# Mutations in an antibody Fv modelled against an N-acetyltransferase

The target was 2,3,4,5-tetrahydropyridine-2,6-dicarboxylate N-acetyltransferase.

Target sequence: MAIYRLGDRTPELTPDCFIAEEATVIGRVAIGAEASVWPGAVLRGDIELIDIGPRSSVQDGTVMHTDPGCPLTVGEGVTIGHQATLHGCTIEDGALIGMQAIVLNRAVIGRNSLVGAGALITEGKTFPENSLILGAPAKRVRELTEDEIENLAKTAERYVCRARDYRENLVRIG

Starting Fv, numbered sequentially along each chain: VH: EVQLVESGGGLVQPGGSLRLSCAASGFSISSYTMDWVRQAPGKGLEWVADVSLQMNLTIYNQRFKGRFTLSVDRSKNTLYLQMNSLRAEDTAVYYCARELEFMRAFEYWGQGTLVTVSS VL: DIQMTQSPSSLSASVGDRVTITCKASQDVDNDLAWYQQKPGKAPKLLIYSASTLQTGVPSRFSGSGSGTDFTLTISSLQPEDFATYYCQQDYEYPFTFGQGTKVEIK

Predicted structure:
């Protein structure tokens, strides 16, 4: 278990969250109820707060860091796909960040938005709610449909259930 | 030296089809987002579509509702615009353009090719 | 679609004058705003991108400012070669859209 205090900066972990043994969590990191952090993820809270809202998943190999004045906030029911890079940004409730996407300082991803795999969200860019966001550099392509937003919620719920299964049934045997 | 050369324009009847070509040199078309932009005679500019091979992403202006299709021939380093069901209002000079490497503004433009849709 | 509205539609000015062209977006486009110059019979030429960043090779008398919905292109001292039509363009959201153009005529 690689959960570290750095001086006065101590992770604040809700009892029913799941943190994989191979994840690294350092310093000012808050993790909400039923949230999860998956193998190989690195949350380095040595500068500003990294705040992971309830029922959100930070999936395998994702790296999170911050700069002065740029805290990292993830809302409720958010999915952060594999190997994403998030730096000092805001991800609002219900959004999904596709695998290998990059989201830079002061960017804001509006609620129930979908960032496509491999997208690059440059510093300070703000996208409104219900956005489909694609490309490098990323642009808003269109508004998501109601069915697409429902699928984002289903994905988040799937990970809440999977995290519960892991918390209850995962046993190290090597 | 970066160059973009459009060809394939001409006179076509309403309802007809035409394929425009944009031959690129000085860079690999697979490394940049490429666009088509048009300008009706005496009018302003209108964005048509773009493609990024790196992102496997093609986006069209909805006004053209499936009448226009982008494609790329990587071996010829050439971008195409297939235009079907042409209308008089499609009469314009058609430019291809290359976006900036890290921004979405149009850094390089070809000279344009004129498409005239008339009986 | 985001509508881009330029003002004025045309202007006449003397060599050496300071010229200002404005562009208004119907929605917030952050700083995703470019300016182009187009001379008759030629393709547009990029002048400014990201609202205020001067493209390589563009004379320093050109400058851009603004963010959100209100943007300005300034030519600090108009030269004979600046006779052209100028367009703004947003690249915040698809479809990318252009202003209707501002024609600059030398007196």
């Amino acid at each position: 278990m690689a959960i570290y205090r750095l001086g006065d900066r101590t992770p604040e972990l809700t009892p029913d969250c799941f943190i994989a043994e191979e994840a690294t969590v350092i310093g000012r990191v808050a993790i909400g109820a039923e949230a999860s952090v998956w193998p190989g993820a690195v949350l380095r809270g040595d500068i500003e707060l990294i705040d992971i809202g309830p029922r959100s998943s930070v999936q395998d190999g994702t790296v999170m860091h911050t700069d002065p004045g740029c805290p990292l906030t993830v809302g409720e029911g958010v999915t952060i796909g594999h190997q994403a890079t998030l730096h000092g940004c805001t991800i609002e409730d219900g959004a999904l960040i596709g695998m290998q996407a990059i989201v830079l300082n002061r960017a804001v991803i509006g609620r129930n938005s979908l960032v496509g795999a491999g997208a690059l969200i440059t510093e300070g860019k703000t996208f409104p709610e219900n956005s489909l966001i694609l490309g490098a550099p990323a642009k808003r392509v269109r508004e998501l449909t109601e069915d697409e937003i429902e699928n984002l919620a289903k994905t988040a719920e799937r990970y809440v259930c999977r995290a519960r299964d892991y918390r209850e049934n995962l046993v190290r045997i090597g | 030296e970066v160059q973009l050369v459009e060809s394939g324009g001409g006179l076509v009847q309403p309802g007809g089809s035409l394929r425009l070509s944009c031959a690129a040199s000085g860079f690999s078309i697979s490394s940049y987002t490429m666009d088509w932009v048009r300008q009706a005679p005496g009018k302003g500019l209108e964005w048509v579509a773009d493609v990024s091979l790196q992102m496997n992403l093609t986006i069209y202006n909805q006004r053209f509702k499936g009448r226009f299709t982008l494609s790329v021939d990587r071996s010829k380093n050439t971008l195409y615009l297939q235009m079907n069901s042409l209308r008089a209002e499609d009469t314009a000079v058609y430019y291809c353009a290359r976006e900036l490497e890290f921004m979405r503004a149009f850094e390089y433009w070809g000279q344009g090719t004129l498409v005239t849709v008339s009986s | 679609d985001i509508q881009m509205t330029q003002s004025p539609s045309s202007l006449s000015a003397s060599v050496g004058d300071r010229v200002t062209i404005t562009c208004k977006a119907s929605q917030d486009v952050d700083n995703d705003l470019a300016w182009y110059q187009q001379k008759p019979g030629k393709a547009p030429k990029l002048l400014i991108y990201s609202a205020s960043t001067l493209q390589t090779g563009v004379p320093s008398r050109f400058s851009g400012s603004g963010s959100g919905t209100d943007f300005t292109l300034t030519i600090s001292s108009l030269q004979p070669e600046d006779f052209a039509t100028y367009y703004c363009q947003q690249d915040y959201e698809y479809p990318f859209t252009f202003g209707q153009g501002t024609k600059v005529e030398i007196k």

All structures and effects on binding came from computation rather than measurement.

Design 1. VL p.Asp32Glu/p.Tyr94Asn was applied to the starting Fv, the initial running best. Asp32 in CDR-L1 had formed salt bridges with target Lys125 and Lys139. Tyr94 in CDR-L3 had packed against target Lys139 and Val141, its backbone hydrogen-bonded to that of target Arg140. Once these mutations were made, the predicted interaction was severely undermined. No reliable binding mode emerged. Lengthening the acid or removing the ring could have been responsible.

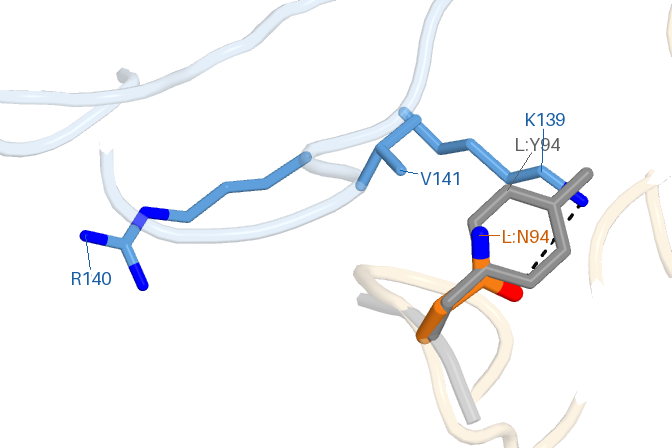
VL p.Tyr94Asn beside target Lys139, Arg140 and Val141, with the old side chain gray, the new one orange and target residues blue. Dashes in these pictures mark polar contacts in a single prediction; the text goes by what most predictions agree on, which may be fewer bonds.

Design 2. VL p.Tyr92Glu/p.Glu93Asp altered neighbouring CDR-L3 residues. Tyr92 had hydrogen-bonded to the backbone of target Thr126, while Glu93 had packed against target Arg140 and formed a salt bridge with it. When the pair was introduced, predicted binding declined sharply. The complex could not be modelled with confidence. The shorter Asp93 may have reached the arginine poorly, although neither mutation was tested alone.

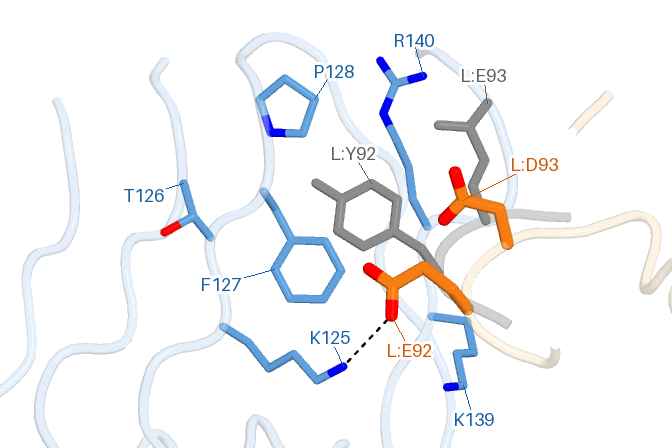
VL p.Tyr92Glu/p.Glu93Asp with target Lys125, Thr126, Phe127, Pro128, Lys139 and Arg140.

Design 3. VH p.Arg104Asp reversed a charge in CDR-H3. Arg104 had lain against target Pro137 and Lys139 and hydrogen-bonded to the proline's backbone. Predicted binding by this variant trailed far behind that of the running best. Its placement was uncertain. Although an acid might seem suited to a nearby lysine, aspartate probably lacked the reach for arginine's packing, and its side chain could not donate a hydrogen bond.

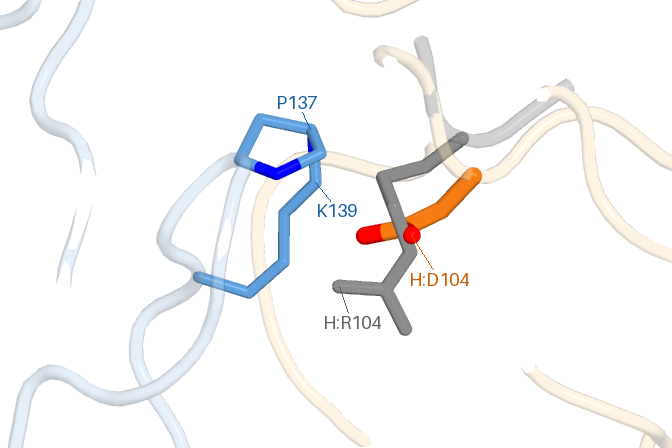
VH p.Arg104Asp with target Pro137 and Lys139.

Design 4. VH p.Phe102Leu/p.Arg104Glu replaced the same arginine together with CDR-H3 Phe102, which had only grazed target Pro137. In this variant, the modelled interaction was strongly disfavoured. No dependable structure resulted. Leu102 could not be judged separately, but the result echoed design 3, suggesting that negative charge at VH 104 was unwelcome, perhaps because VL acids already surrounded target Lys139.

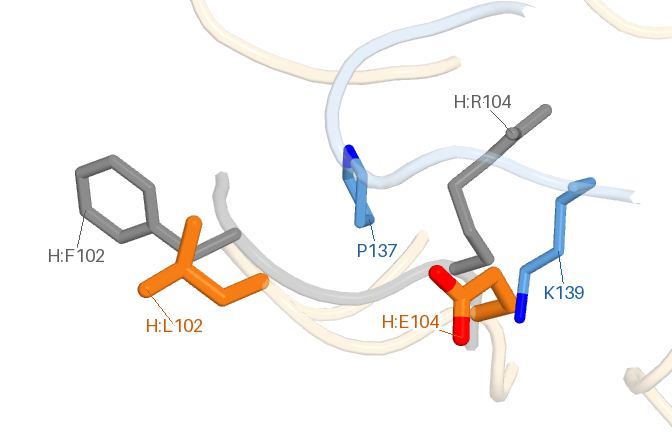
VH p.Phe102Leu/p.Arg104Glu with target Pro137 and Lys139.

Design 5. VH p.Phe102Gly removed the side chain that had brushed target Pro137. The resulting complex was predicted to bind far more tightly than the running best, and the mutation was carried forward. Gly102 likewise made only marginal contact with the proline, and VL Glu93 lost its packing against target Arg140. The contacts therefore did not explain the gain. Glycine may have relieved crowding or let CDR-H3 adopt a more favourable backbone shape.

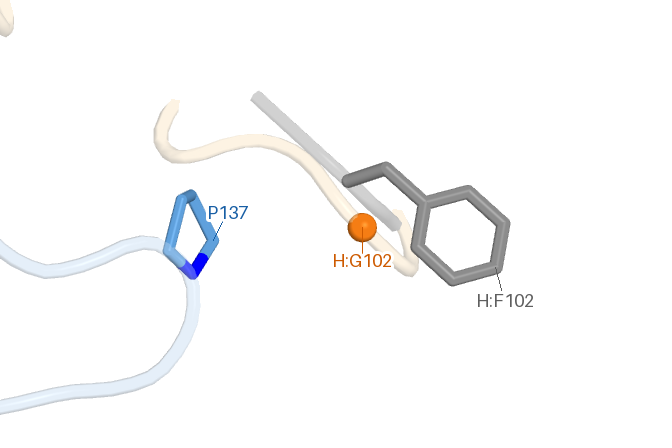
VH p.Phe102Gly with target Pro137.

Design 6. VL p.Asp30Tyr/p.Asp32Pro replaced two CDR-L1 acids. In the running best, both had formed salt bridges with target Lys125, and Asp32 had also paired with target Lys139. The change was predicted to hurt binding greatly. The Fv found no well-defined position. Neither replacement could offset a lysine's charge, and proline may also have distorted the loop.

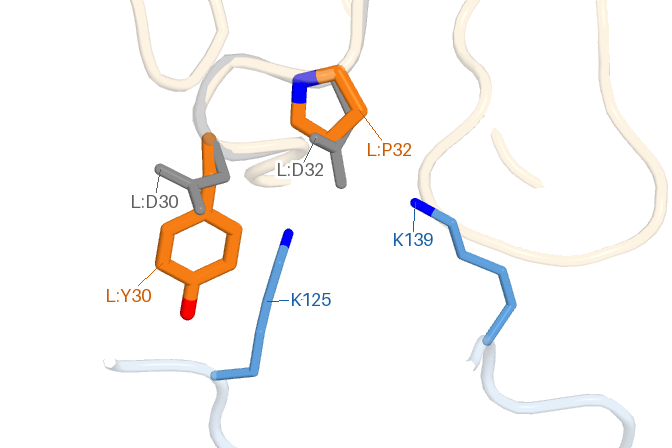
VL p.Asp30Tyr/p.Asp32Pro laid onto the earlier design's pose, with target Lys125 and Lys139.

Design 7. VH p.Leu57Lys was combined with VL p.Tyr92Phe. Leu57 in CDR-H2 had packed against target Leu134, whereas Tyr92 now only skimmed target Lys125, Thr126 and Lys139. Once both mutations were made, the computed interaction was greatly weakened. New contacts could not be assigned reliably. Placing a charge against a hydrophobic strand residue was a plausible cause, but loss of the tyrosine hydroxyl could not be excluded.

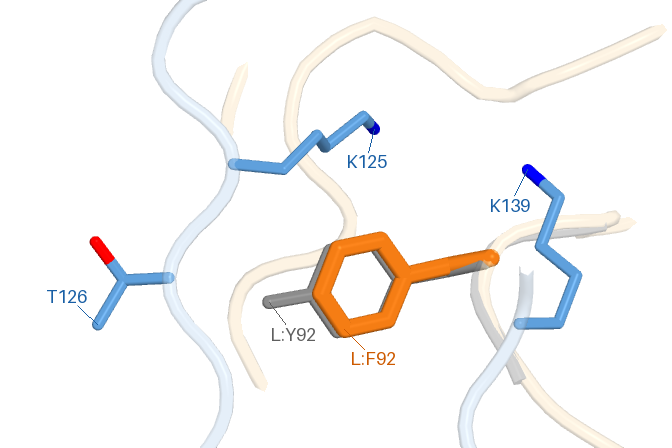
VL p.Tyr92Phe laid onto the earlier design's pose, with target Lys125, Thr126 and Lys139.

Design 8. VL p.Tyr94Leu exchanged the ring lying against target Lys139 and Val141 for a branched aliphatic group, at the position whose backbone bonded to target Arg140. When it was introduced, predicted binding fell steeply. No convincing complex was obtained. This single mutation suggested that hydrophobicity alone was insufficient: tyrosine's broad ring may have both covered the target strand and steadied the backbone pairing.

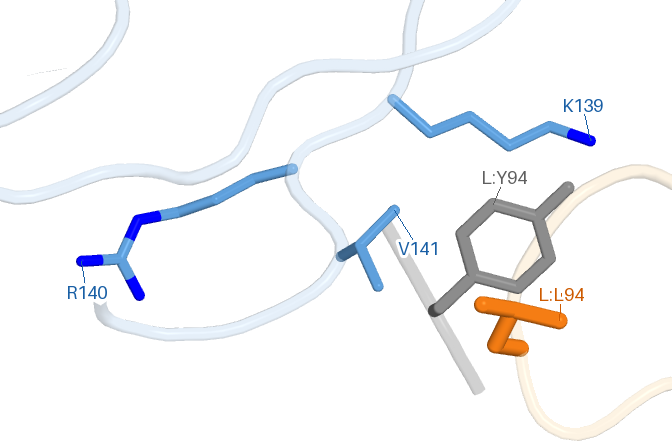
VL p.Tyr94Leu with target Lys139, Arg140 and Val141.

Design 9. VL p.Asp32Leu/p.Tyr94Ile placed aliphatic residues at the acid bridging target Lys125 and Lys139 and at the tyrosine resting on target Lys139 and Val141. Computed binding by this variant fell well short of that of the running best. Its binding mode remained unresolved. The loss was consistent with a need for charge at VL 32, a ring at VL 94, or both.

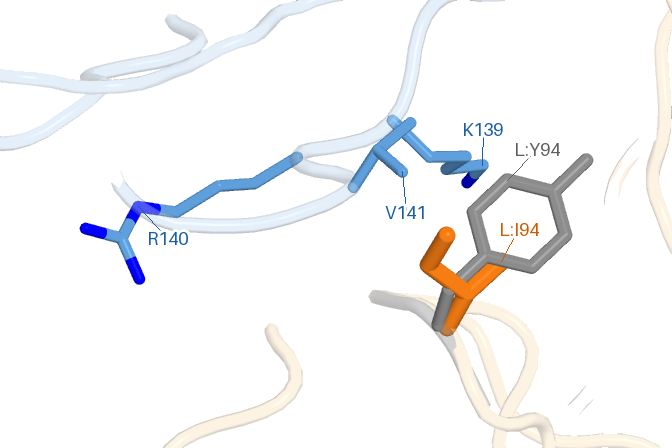
VL p.Tyr94Ile laid onto the earlier design's pose, with target Lys139, Arg140 and Val141.

Design 10. VH p.Ile59Leu moved the side-chain branch of a CDR-H2 residue that had packed against target Val141. With this mutation, the predicted interaction was disfavoured. Leu59 still touched the valine. In VL, Asn31 gained a hydrogen bond to target Lys125, Tyr92 gained one to the target Thr126 backbone, and Glu93 packed against target Arg140 again. These additions did not account for the decline; isoleucine's shape may simply have fitted better.

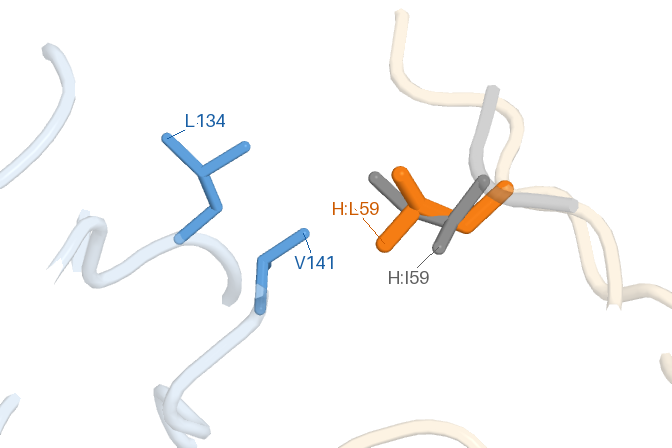
VH p.Ile59Leu with target Leu134 and Val141.

Design 11. VH p.Arg104Gln neutralized the arginine, which in the running best packed against target Pro137 and Lys139 without its earlier hydrogen bond. The complex was predicted to bind less tightly than the running best. Gln104 kept the packing and hydrogen-bonded to the proline's backbone. VL Tyr92 gained hydrogen bonds to the backbones of target Thr126 and Arg140, and VL Glu93 packed against the latter, but VL Asp30 lost its salt bridge with target Lys125. The loss was milder than with either acid, suggesting that VH 104 preferred a long, positive side chain and tolerated a neutral one better than a negative one.

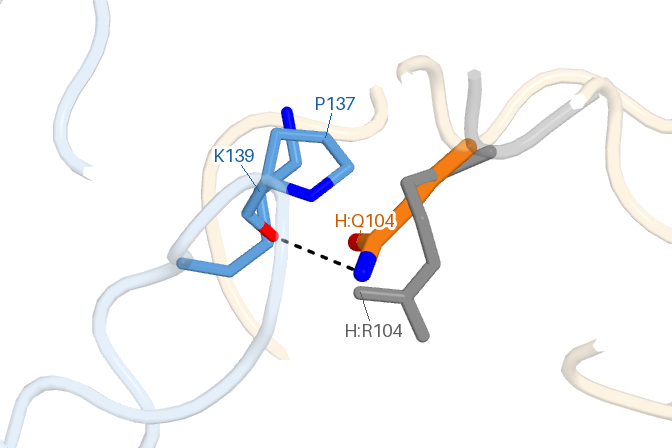
VH p.Arg104Gln with target Pro137 and Lys139.

Design 12. VL p.Asp91Asn converted a CDR-L3 acid to its amide. Asp91 had held target Lys139 through a salt bridge and a backbone hydrogen bond. The change was predicted to hurt binding badly. The Fv could not be placed with certainty. Because the two residues are nearly the same size, the result pointed to a need for the carboxylate.

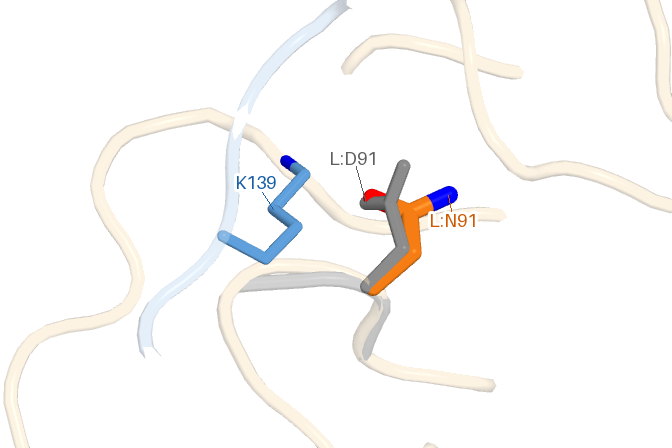
VL p.Asp91Asn laid onto the earlier design's pose, with target Lys139.

Design 13. VL p.Tyr92Asp put a short acid in place of the ring loosely touching target Lys125, Thr126 and Lys139. Once it was made, the predicted interaction was strengthened, and this variant became the running best. Asp92 formed a salt bridge with target Lys125, the likely source of the gain. VL Glu93 regained packing against target Arg140, while VL Asp91 lost its salt bridge with target Lys139. The contrast with design 2 may have reflected glutamate's extra length or the accompanying mutation at VL 93.

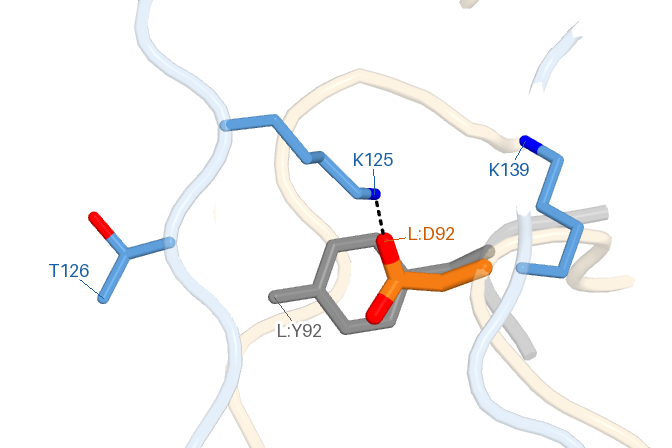
VL p.Tyr92Asp with target Lys125, Thr126 and Lys139.

Design 14. VH p.Leu57Tyr/p.Met103Ser altered the leucine resting on target Leu134 and a CDR-H3 methionine with no stable target contact. When the pair was introduced, predicted binding improved, and both mutations were retained. Tyr57 covered target Leu134 and Gly135, and Ser103 lightly touched target Pro137. VH Ile59 additionally reached target Leu134, while VL Glu93 again lost its packing. Broader nonpolar contact may have helped, although the two mutations' contributions were not separated.

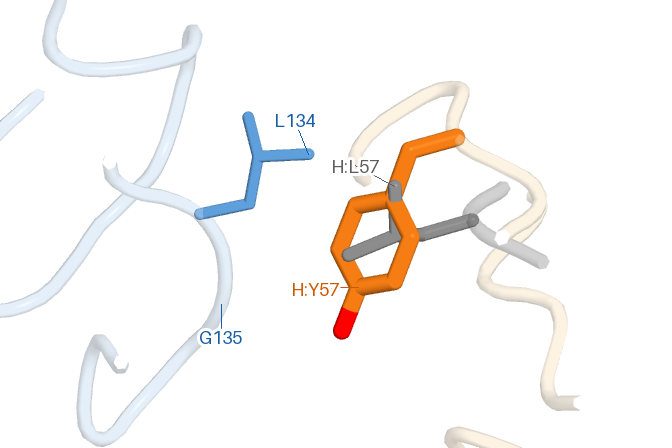
VH p.Leu57Tyr with target Leu134 and Gly135.

Design 15. VL p.Asp91Phe replaced the aspartate, now linked to target Lys139 only by a backbone hydrogen bond. Predicted binding by this variant lagged far behind that of the running best. No trustworthy arrangement was found. Together with design 12, this suggested that a small acid mattered here even without a direct salt bridge; the ring may also have crowded the lysine.

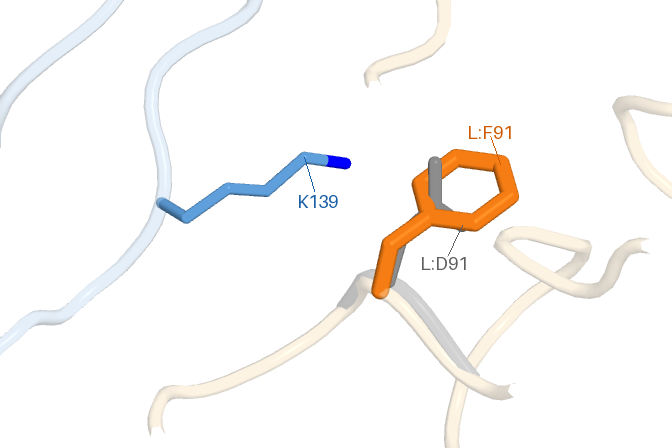
VL p.Asp91Phe laid onto the earlier design's pose, with target Lys139.

Design 14 was the best overall, carrying VH p.Leu57Tyr/p.Phe102Gly/p.Met103Ser and VL p.Tyr92Asp. Its interface was modelled with confidence, and its predicted binding far exceeded that of the starting Fv.

Final Fv: VH: EVQLVESGGGLVQPGGSLRLSCAASGFSISSYTMDWVRQAPGKGLEWVADVSLQMNYTIYNQRFKGRFTLSVDRSKNTLYLQMNSLRAEDTAVYYCARELEGSRAFEYWGQGTLVTVSS VL: DIQMTQSPSSLSASVGDRVTITCKASQDVDNDLAWYQQKPGKAPKLLIYSASTLQTGVPSRFSGSGSGTDFTLTISSLQPEDFATYYCQQDDEYPFTFGQGTKVEIK

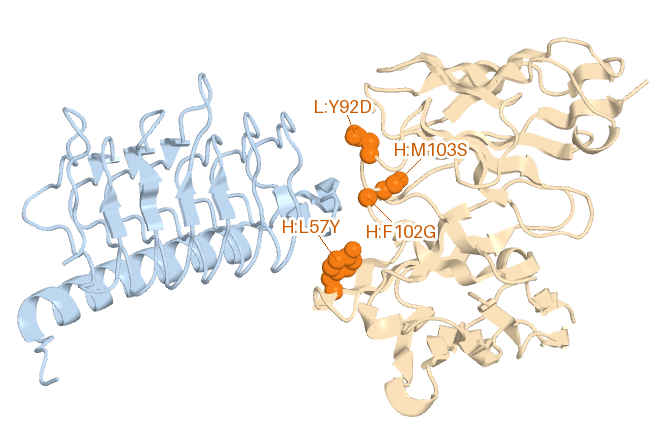
The whole final complex, with the target pale blue, the Fv pale orange and side chains differing from the start shown as orange spheres.

The predictions favoured short VL acids around the target's two lysines: Asp30, Asp32 and Asp92 at loop residue Lys125, and Asp32 and Asp91 at strand residue Lys139. They also favoured VL Tyr94 against target Lys139 and Val141, with its backbone paired to target Arg140 and VL Phe96 alongside the lysine. In VH, the preferred surface was largely nonpolar, with Met55 on target Gly118, Gly135 and Ala136, Tyr57 on target Leu134 and Gly135, and Ile59 on target Leu134 and Val141. Near target Pro137, CDR-H3 did best with glycine at 102 and arginine at 104.

The predictions argued against acids or glutamine at VH 104, leucine at VH 59, neutralizing VL Asp91 and replacing the ring of VL Tyr94. Lysine at VH 57 and substitutions at VL 30 and 32 also appeared unfavourable, though only in combined mutations. Additional contacts alone did not ensure better predicted binding.